Q: The target is a DUF402 domain-containing protein from Bacillales, with this sequence: MPIGSMAQGSSILERKIRYDATVVDHHCKLLKAEGSTVILAHQNERSFSMKAGVRELTISKGVLTFAYYWIDQPYNLYYWKDLNGNELGAYFNIVRNTHVSEEAVSFEDLIIDLLVLPGGDYYILDEDELPEPLHQFEDGFVQKALQMLLDRKEHILREAAVETERLWQEMKGLS

The starting antibody Fv, with its heavy chain (HC) and light chain (LC) each numbered sequentially, is: VH: QVQLVQSGAEVKKPGASVKVSCKAFGYKFRKFNIHWVRQAPGQGLEWVGWIKPSNGETNYAQKFQGRVTMTRDTSISTAYMELSRLRSDDTAVYYCARLRPPRKAFDIWGQGTMVTVSS VL: DIQMTQSPSSVSASVGDRVTIACRASESVGKYLNWYQQRPGKAPQLLIYAASSLASGVPSRFSGSGSGTDFTLTINSLQPEDFATYYCQQSNSDPYTFGGGTKLEIK

Predicted complex (target, then binder):
């Protein structure tokens, strides 16, 4: 199905296929589908936490996730805003096989994630969960994808910040 | 390097049991299921079952249900397959193999263990 | 159980030839069809996973195609080291069943 023919504002699933092959679905709203890019919105139903160096970052219930998917890229992006519109952080998943249909945006999650805080500090997450050394894992695909992401993250986040602000303003106008 | 190393050849009489070991090197043993596959002389490959090392869960081909037991010892990164009430048609090379979950394919195989059942 | 029918059971070919091996599943396995090469006296080795994806280190003269029930392994420009038996295997559901094998003999 062509991405550009998808109805804006429709319900769609995010389908994460974990490395152990388990499937996690989240109900989202489609915000934009153009070219090879899809943007979904999801409001967190529960708080969750993650390590950011020696401290812990908590993403509270009610936080908005603006999720960016690129069919041709080995990563996707969760951009978090609080209800006042403040950036809380950005979270990249290293992925393979992003696929878009009317029903879902799906991808294979390859364990490694990159957290980027406001201000630019970043943290590579879940390296201790790898089943093999990084350079061997998935024939080196994840190591290569991670380096590509590290080289590009500032550019990606500048573009995402602009687009997320536009979508945020539109969402406020639609309530 | 990543490898699976199996125990040596066994010769058994009908009615006995055999326990084959498969030791993993170079990766986190608990993160991948181990499957067992056998090959009778001159024949094709036959799936026996799998074990999930993290919790000990197993699933066996119906043909072997009641005669095969798969176990593991995570402290030494070793999987085991025990086959009981051996018959002459259990004579085969027994392989362990690692399943890579997103590919659902056996990317690493042990060298095989010959089990000969004869009277 | 899903039965895998592999054909031919054997084939003789010359170096440089193109060889095609077929595999048919008794019911759909989606993309979860793998190909293994087994040289005499050795353990099988993964060639192709997910119907068409080459395993690491496998020469590009090997390719796989198909989905659902009908699958093909193709070897282009056959080399002397390709003498072996080839097995297809479905991994869609337990038990992970294998085809009967195709013995490739080099003339």
């Amino acid at each position: 199905m062509p991405i550009g023919s998808m109805a804006q504002g429709s319900s769609i699933l995010e389908r994460k296929i974990r490395y152990d092959a388990t499937v996690v679905d989240h109900h989202c709203k489609l915000l934009k589908a153009e070219g090879s890019t899809v943007i979904l919105a999801h409001q967190n139903e529960r708080s969750f936490s993650m390590k950011a160096g020696v401290r812990e970052l908590t993403i509270s219930k009610g936080v908005l996730t603006f999720a960016y998917y690129w069919i041709d890229q080995p990563y996707n992006l969760y951009y978090w805003k609080d209800l006042n519109g403040n950036e809380l952080g950005a979270y990249f998943n290293i992925v393979r096989n992003t696929h878009v249909s009317e029903e879902a945006v799906s991808f294979e999650d390859l364990i490694i994630d990159l957290l980027v805080l406001p201000g630019g500090d970043y943290y590579i997450l879940d390296e201790d969960e790898l089943p093999e050394p990084l350079h061997q894992f998935e024939d080196g695909f994840v190591q290569k994808a991670l380096q590509m992401l590290l080289d590009r993250k500032e550019h990606i986040l500048r573009e995402a910040a602009v687009e997320t602000e536009r979508l945020w303003q539109e969402m406020k106008g639609l309530s | 390097q990543v490898q699976l190393v199996q125990s040596g050849a066994e010769v058994k009489k009908p009615g006995a049991s055999v326990k084959v070991s498969c030791k993993a090197f170079g990766y986190k043993f608990r993160k991948f299921n181990i499957h067992w596959v056998r090959q009778a002389p001159g024949q094709g490959l036959e799936w026996v079952g799998w074990i999930k090392p993290s919790n000990g869960e197993t699933n066996y081909a119906q043909k072997f249900q009641g005669r095969v037991t798969m176990t593991r010892d995570t402290s030494i990164s070793t999987a085991y397959m025990e086959l009981s009430r051996l018959r002459s048609d259990d004579t085969a090379v027994y392989y362990c193999a690692r399943l890579r979950p997103p590919r659902k394919a056996f990317d690493i195989w042990g060298q095989g263990t010959m089990v000969t059942v004869s009277s | 159980d899903i039965q895998m029918t592999q054909s031919p059971s054997s084939v003789s070919a010359s170096v440089g030839d193109r060889v095609t091996i077929a595999c048919r599943a008794s019911e759909s396995v989606g993309k979860y069809l793998n190909w293994y090469q087994q040289r005499p006296g050795k353990a099988p080795q993964l060639l192709i996973y997910a119907a068409s994806s080459l395993a690491s280190g496998v020469p590009s003269r090997f390719s796989g195609s198909g989905s659902g029930t009908d699958f093909t392994l193709t070897i282009n420009s056959l080399q002397p080291e390709d003498f072996a038996t080839y097995y297809c295997q479905q991994s869609n559901s337990d038990p992970y069943t294998f085809g009967g094998g195709t013995k490739l003999e080099i003339k």

All structures and changes in binding here are computed predictions, with no measurement to confirm them.

What does K to H at HC position 31 do?

A: The mutant scores below the starting design, which remains the reference. This CDR-H1 mutation trades a long, positive side chain for a shorter, mostly neutral ring. Neither design can be placed reliably on the target, so no contact explains the drop.

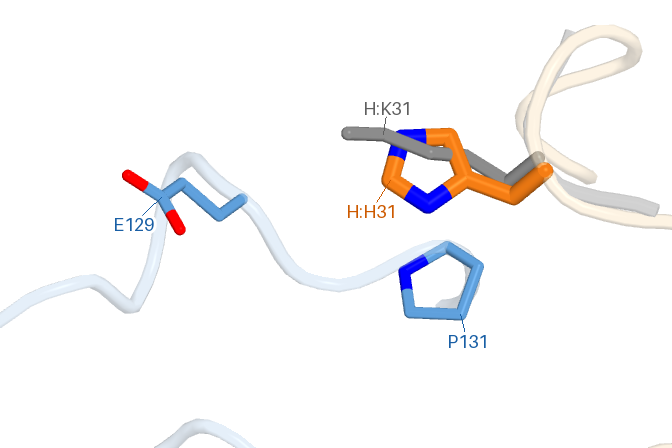
K to H at HC position 31 is shown near target E129 and P131, with the old side chain gray, the new one orange and target residues blue. These views use one predicted model apiece and draw its polar contacts as dashes; the discussion ignores those that don't recur across predictions.

Q: What about Y to G at HC position 27?

A: That is expected to reduce affinity. Glycine removes an aromatic ring from CDR-H1 and frees the backbone, which might loosen the loop. The binding geometry is uncertain both before and after, so this is only an inference from chemistry.

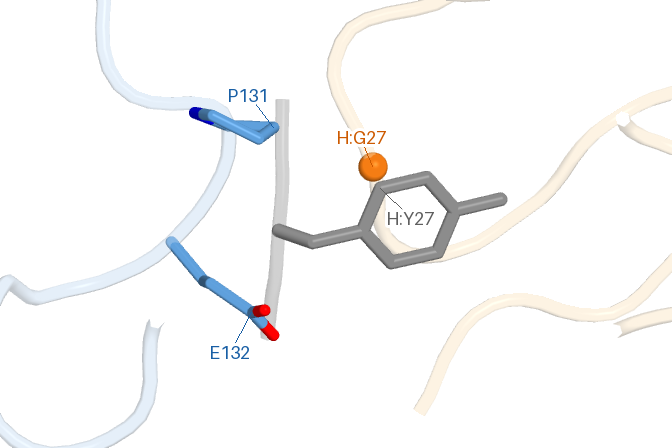
Y to G at HC position 27 is shown with target P131 and E132.

Q: And Y to F at the same position?

A: It scores below the reference. Phenylalanine keeps the ring and lacks only the hydroxyl, but without a dependable model of either complex, the loss cannot be traced to any target residue.

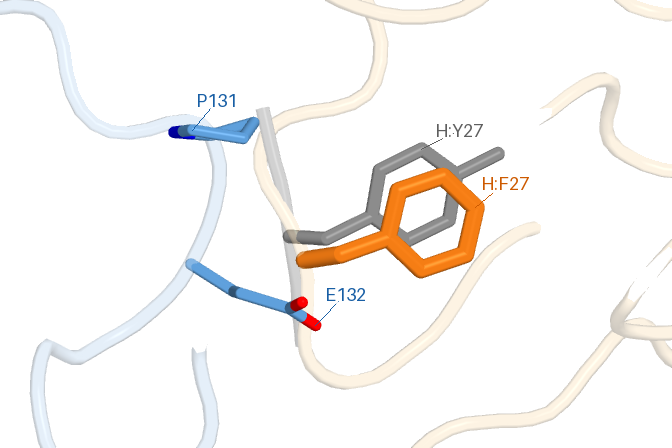
Y to F at HC position 27 appears beside target P131 and E132.

Q: How does P to L at HC position 102 fare?

A: This mutation is expected to enhance affinity, and the mutant becomes the reference. The antibody now takes a well-defined position on the target, with L102 of CDR-H3 resting against target Y19, A21 and E108. Leucine plausibly suits the ring, the methyl group and the carbon stretch of glutamate found there. Removing proline also relaxes a backbone constraint, and the two effects cannot be separated.

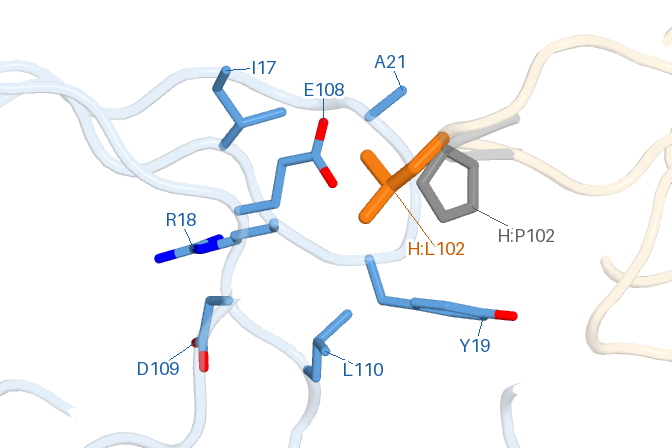
P to L at HC position 102 is shown among target residues including Y19, A21 and E108.

Q: With HC L102 in place, what comes of K to L at HC position 28?

A: The mutant scores far below the reference. K28 in CDR-H1 hydrogen-bonds to the backbone of target D128 and L130, lies against L130 and P131, and shares a backbone-to-backbone hydrogen bond with P131. With leucine, no reliable binding arrangement emerges. Its side chain cannot donate hydrogen bonds, so an anchor on the target's backbone is probably lost.

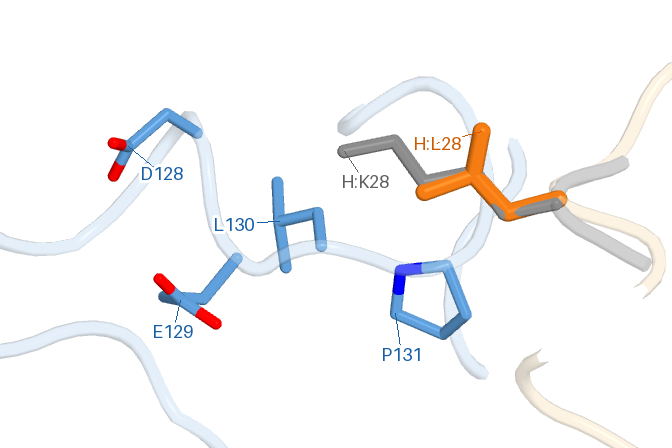
K to L at HC position 28 is shown with target D128, E129, L130 and P131.

Q: What happens with Y to N at HC position 27?

A: It is expected to reduce affinity sharply. The tyrosine only grazes target P131 and E132, yet with asparagine the antibody's placement becomes uncertain. Such light contact hardly explains so large a loss. The ring may support the shape of CDR-H1, which would also fit the earlier glycine result.

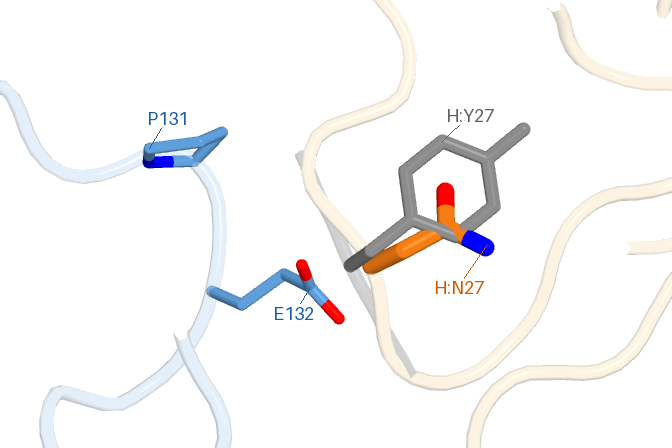
Y to N at HC position 27 is overlaid on the reference pose, beside target P131 and E132.

Q: And R to K at HC position 30?

A: Predicted affinity is about unchanged, and the reference keeps arginine. Neither residue makes lasting contact with the target from this CDR-H1 position, and both are positive, so the swap probably alters little that the target encounters.

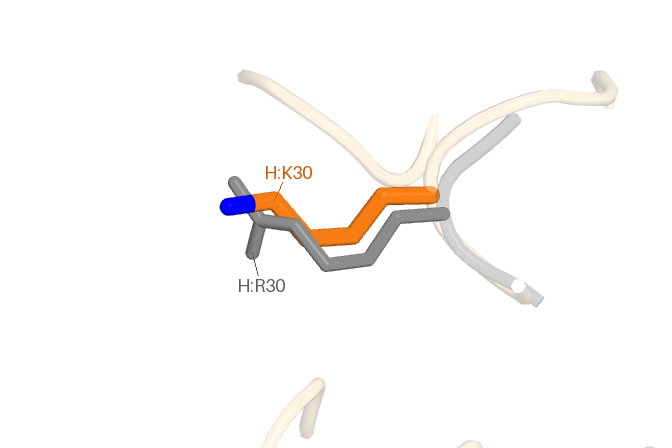
R to K at HC position 30 is shown, with no target residue near enough to draw.

Q: What does K to R at HC position 28 do?

A: It scores about level with the reference, so lysine stays. Arginine preserves the hydrogen bonds to the backbone of target D128, L130 and P131. It still lies against P131, while its other packing shifts from L130 to D128. Elsewhere, HC D107 comes near the similarly negative target E132. Either long, positive hydrogen-bond donor seems able to serve here.

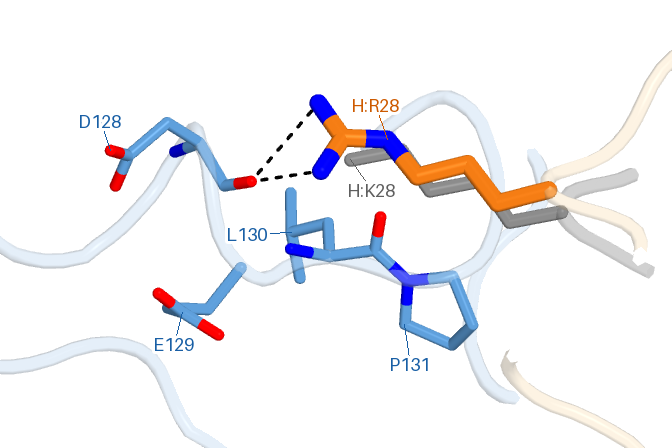
K to R at HC position 28 appears with target D128, E129, L130 and P131.

Q: How does Y to F at HC position 27 fare now that HC L102 is present?

A: This time the score is essentially unchanged, and tyrosine is retained. Phenylalanine brushes target P131 and E132 just as tyrosine does, and LC S56 gains contact with target D139. In this background the ring appears to matter more than the hydroxyl. The same mutation scores lower in the starting design, so an outcome need not transfer between backgrounds.

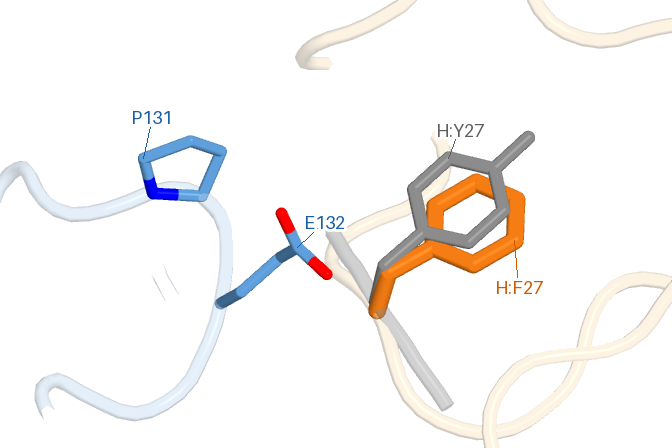
Y to F at HC position 27 is drawn next to target P131 and E132.

Q: What about L to D at HC position 102?

A: A large reduction in affinity is expected. Leucine's packing against target Y19, A21 and E108 gives way to a complex with no clear geometry. Aspartate offers much less nonpolar surface, is costly to remove from water and would bring a negative charge near target E108, any of which could contribute.

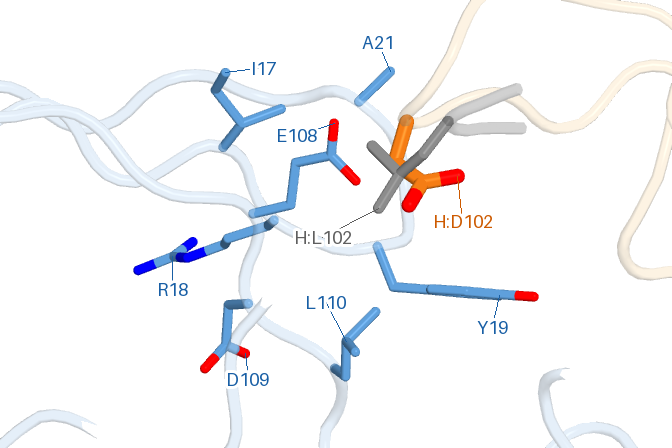
L to D at HC position 102 is shown among target residues including Y19, A21 and E108.

Q: And P to Y at HC position 101?

A: This mutant falls far below the reference. P101 in CDR-H3 sits against target Y19 and D20, whereas the tyrosine mutant cannot be positioned with confidence. Proline may hold the loop in a shape that presents HC L102, or tyrosine may simply be too bulky. Neighbouring prolines can evidently play different roles.

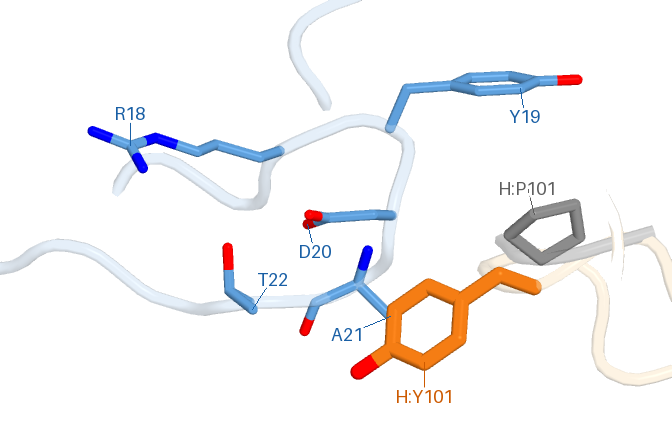
P to Y at HC position 101 is overlaid on the reference pose, near target residues including Y19 and D20.

Q: What is the outcome of K to M at HC position 28?

A: It is expected to reduce affinity. Methionine keeps both the packing and the backbone-to-backbone hydrogen bond with target P131, but loses the hydrogen bonds to target D128 and L130, along with the packing against L130. Its flexible, unbranched chain may mimic lysine better than leucine does, which would explain the smaller penalty. Taken with arginine, these mutants suggest that the charged, hydrogen-bonding tip matters.

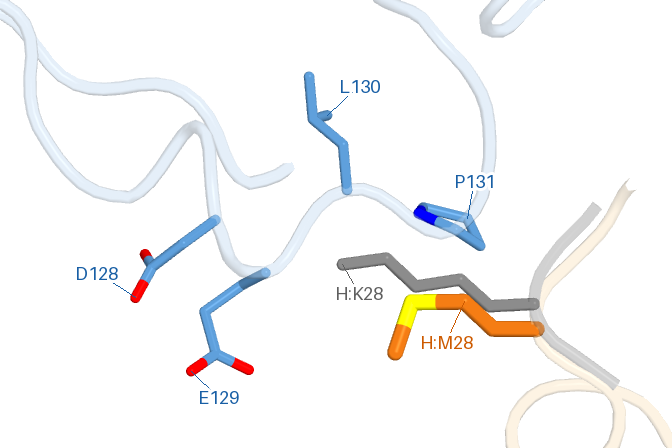
K to M at HC position 28 is drawn with target D128, E129, L130 and P131.

Q: How about K to N at HC position 31?

A: The mutant scores above the reference and replaces it, carrying HC N31 and L102 forward. Lysine forms a salt bridge with target E129 and touches P131, while asparagine keeps only the P131 contact. The contacts alone do not explain the gain. An exposed salt bridge can be worth little once the costs of shedding water and immobilizing lysine are paid, and a compact amide may fit better. Histidine's lower score, though in the starting background, cautions that not every replacement helps.

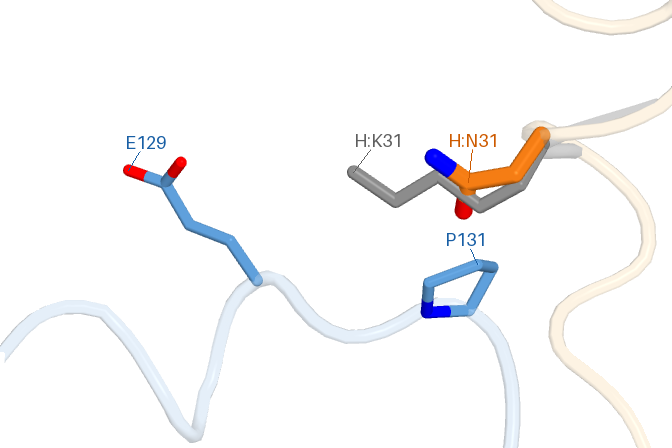
K to N at HC position 31 appears beside target E129 and P131.

Q: On that reference, what does F to Y at HC position 32 do?

A: It is expected to reduce affinity. F32 in CDR-H1 rests against target P131 and E132. Tyrosine contacts target Y19 and P131 and hydrogen-bonds to E132, while HC P101 picks up contact with target D20. However, HC R100 loses its hydrogen bond to target Y19 and its salt bridge with E132. The added hydroxyl may compete for the arginine's partners, costing more than its new bond returns.

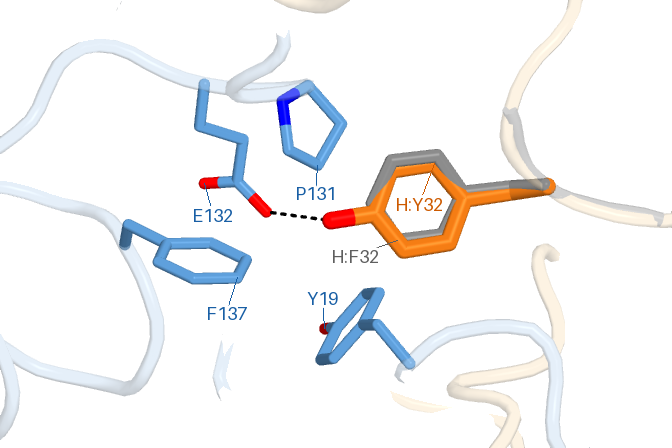
F to Y at HC position 32 is shown with target Y19, P131, E132 and F137.

Q: And R to Y at HC position 100?

A: The score drops far below that of the reference. From CDR-H3, R100 forms salt bridges with target E132 and E138, lies along E138 and hydrogen-bonds to Y19. The tyrosine mutant has no trustworthy docking arrangement. A neutral ring cannot replace those charge pairs, so this acidic patch probably needs a positive partner.

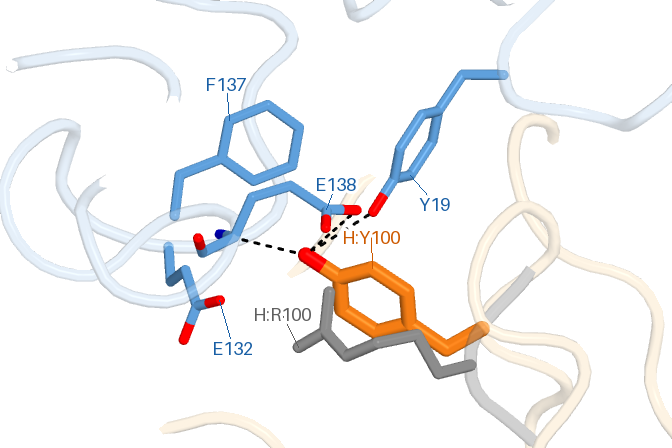
R to Y at HC position 100 is drawn among target Y19, E132, F137 and E138.

Q: What follows from F to G at HC position 32?

A: This is expected to reduce affinity greatly. Glycine removes the ring that covers target P131 and E132, and the model no longer settles on a binding mode. Aromatic rings often stack well against proline, so lost packing is a likely cause, perhaps together with a floppier CDR-H1.

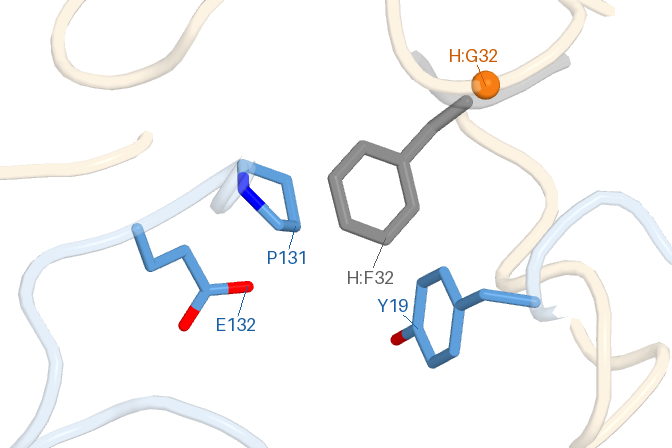
F to G at HC position 32 appears with target Y19, P131 and E132.

Q: How does R to N at HC position 103 fare?

A: It is expected to enhance affinity, and this mutant becomes the reference. R103 in CDR-H3 forms salt bridges with target E138 and D139, but also sits close to the positive target R96. Asparagine only skims R96 and E138. Meanwhile, HC R100 gains a salt bridge with target D139 and gives up its bonds to Y19 and E132, and HC F32 loses contact with target E132. Relief of charge repulsion plausibly drives the gain, with HC R100 still pairing with the acidic residues left behind.

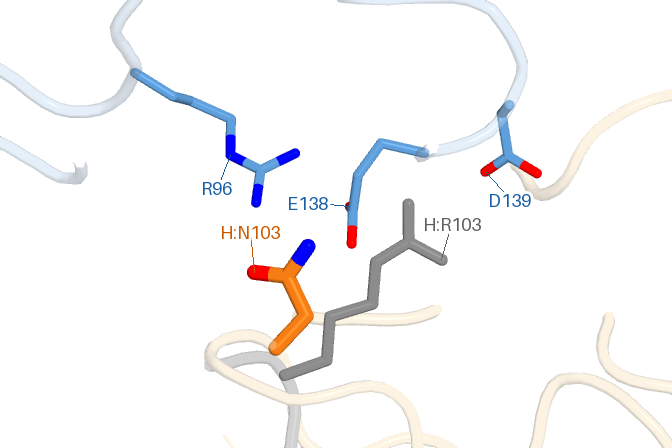
R to N at HC position 103 is shown beside target R96, E138 and D139.

Q: Which design is best overall?

A: It is the one combining K to N at position 31, P to L at position 102 and R to N at position 103, all in HC. It scores far above the starting design, and its interface is predicted with confidence. Its sequence is: VH: QVQLVQSGAEVKKPGASVKVSCKAFGYKFRNFNIHWVRQAPGQGLEWVGWIKPSNGETNYAQKFQGRVTMTRDTSISTAYMELSRLRSDDTAVYYCARLRPLNKAFDIWGQGTMVTVSS VL: DIQMTQSPSSVSASVGDRVTIACRASESVGKYLNWYQQRPGKAPQLLIYAASSLASGVPSRFSGSGSGTDFTLTINSLQPEDFATYYCQQSNSDPYTFGGGTKLEIK

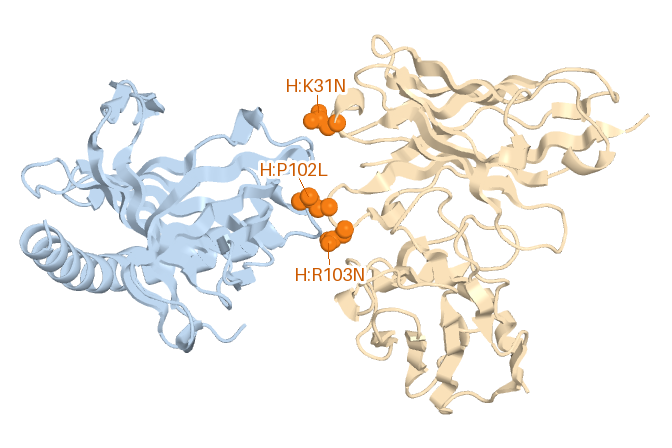
The whole final complex is shown with the target pale blue, the binder pale orange and the side chains that differ from the start as orange spheres.

Q: What does this target want from a binder?

A: The predictions favor a nonpolar CDR-H3 contact around target Y19, with HC P101 against that residue and HC L102 against Y19, A21 and E108. In CDR-H1 they favor lysine or arginine at position 28 to hydrogen-bond to the backbone of target D128 and L130, with asparagine at 31 and phenylalanine at 32 against target P131. An aromatic ring suits HC position 27, where tyrosine ends up against target E132.

Positive charge is favored where it meets the target's acidic loop residues: HC R100 pairs with E138 and D139, and HC R98 with E132. LC S56 also touches target D139, though no mutant tests it or HC R98.

The predictions argue against nonpolar side chains at HC 28, small ones at HC 27 or 32, tyrosine at HC 32, 100 or 101, and aspartate at HC 102. Nor is every salt bridge worth keeping: neutral asparagine is expected to give higher affinity than lysine at HC 31, or than arginine at HC 103 beside target R96.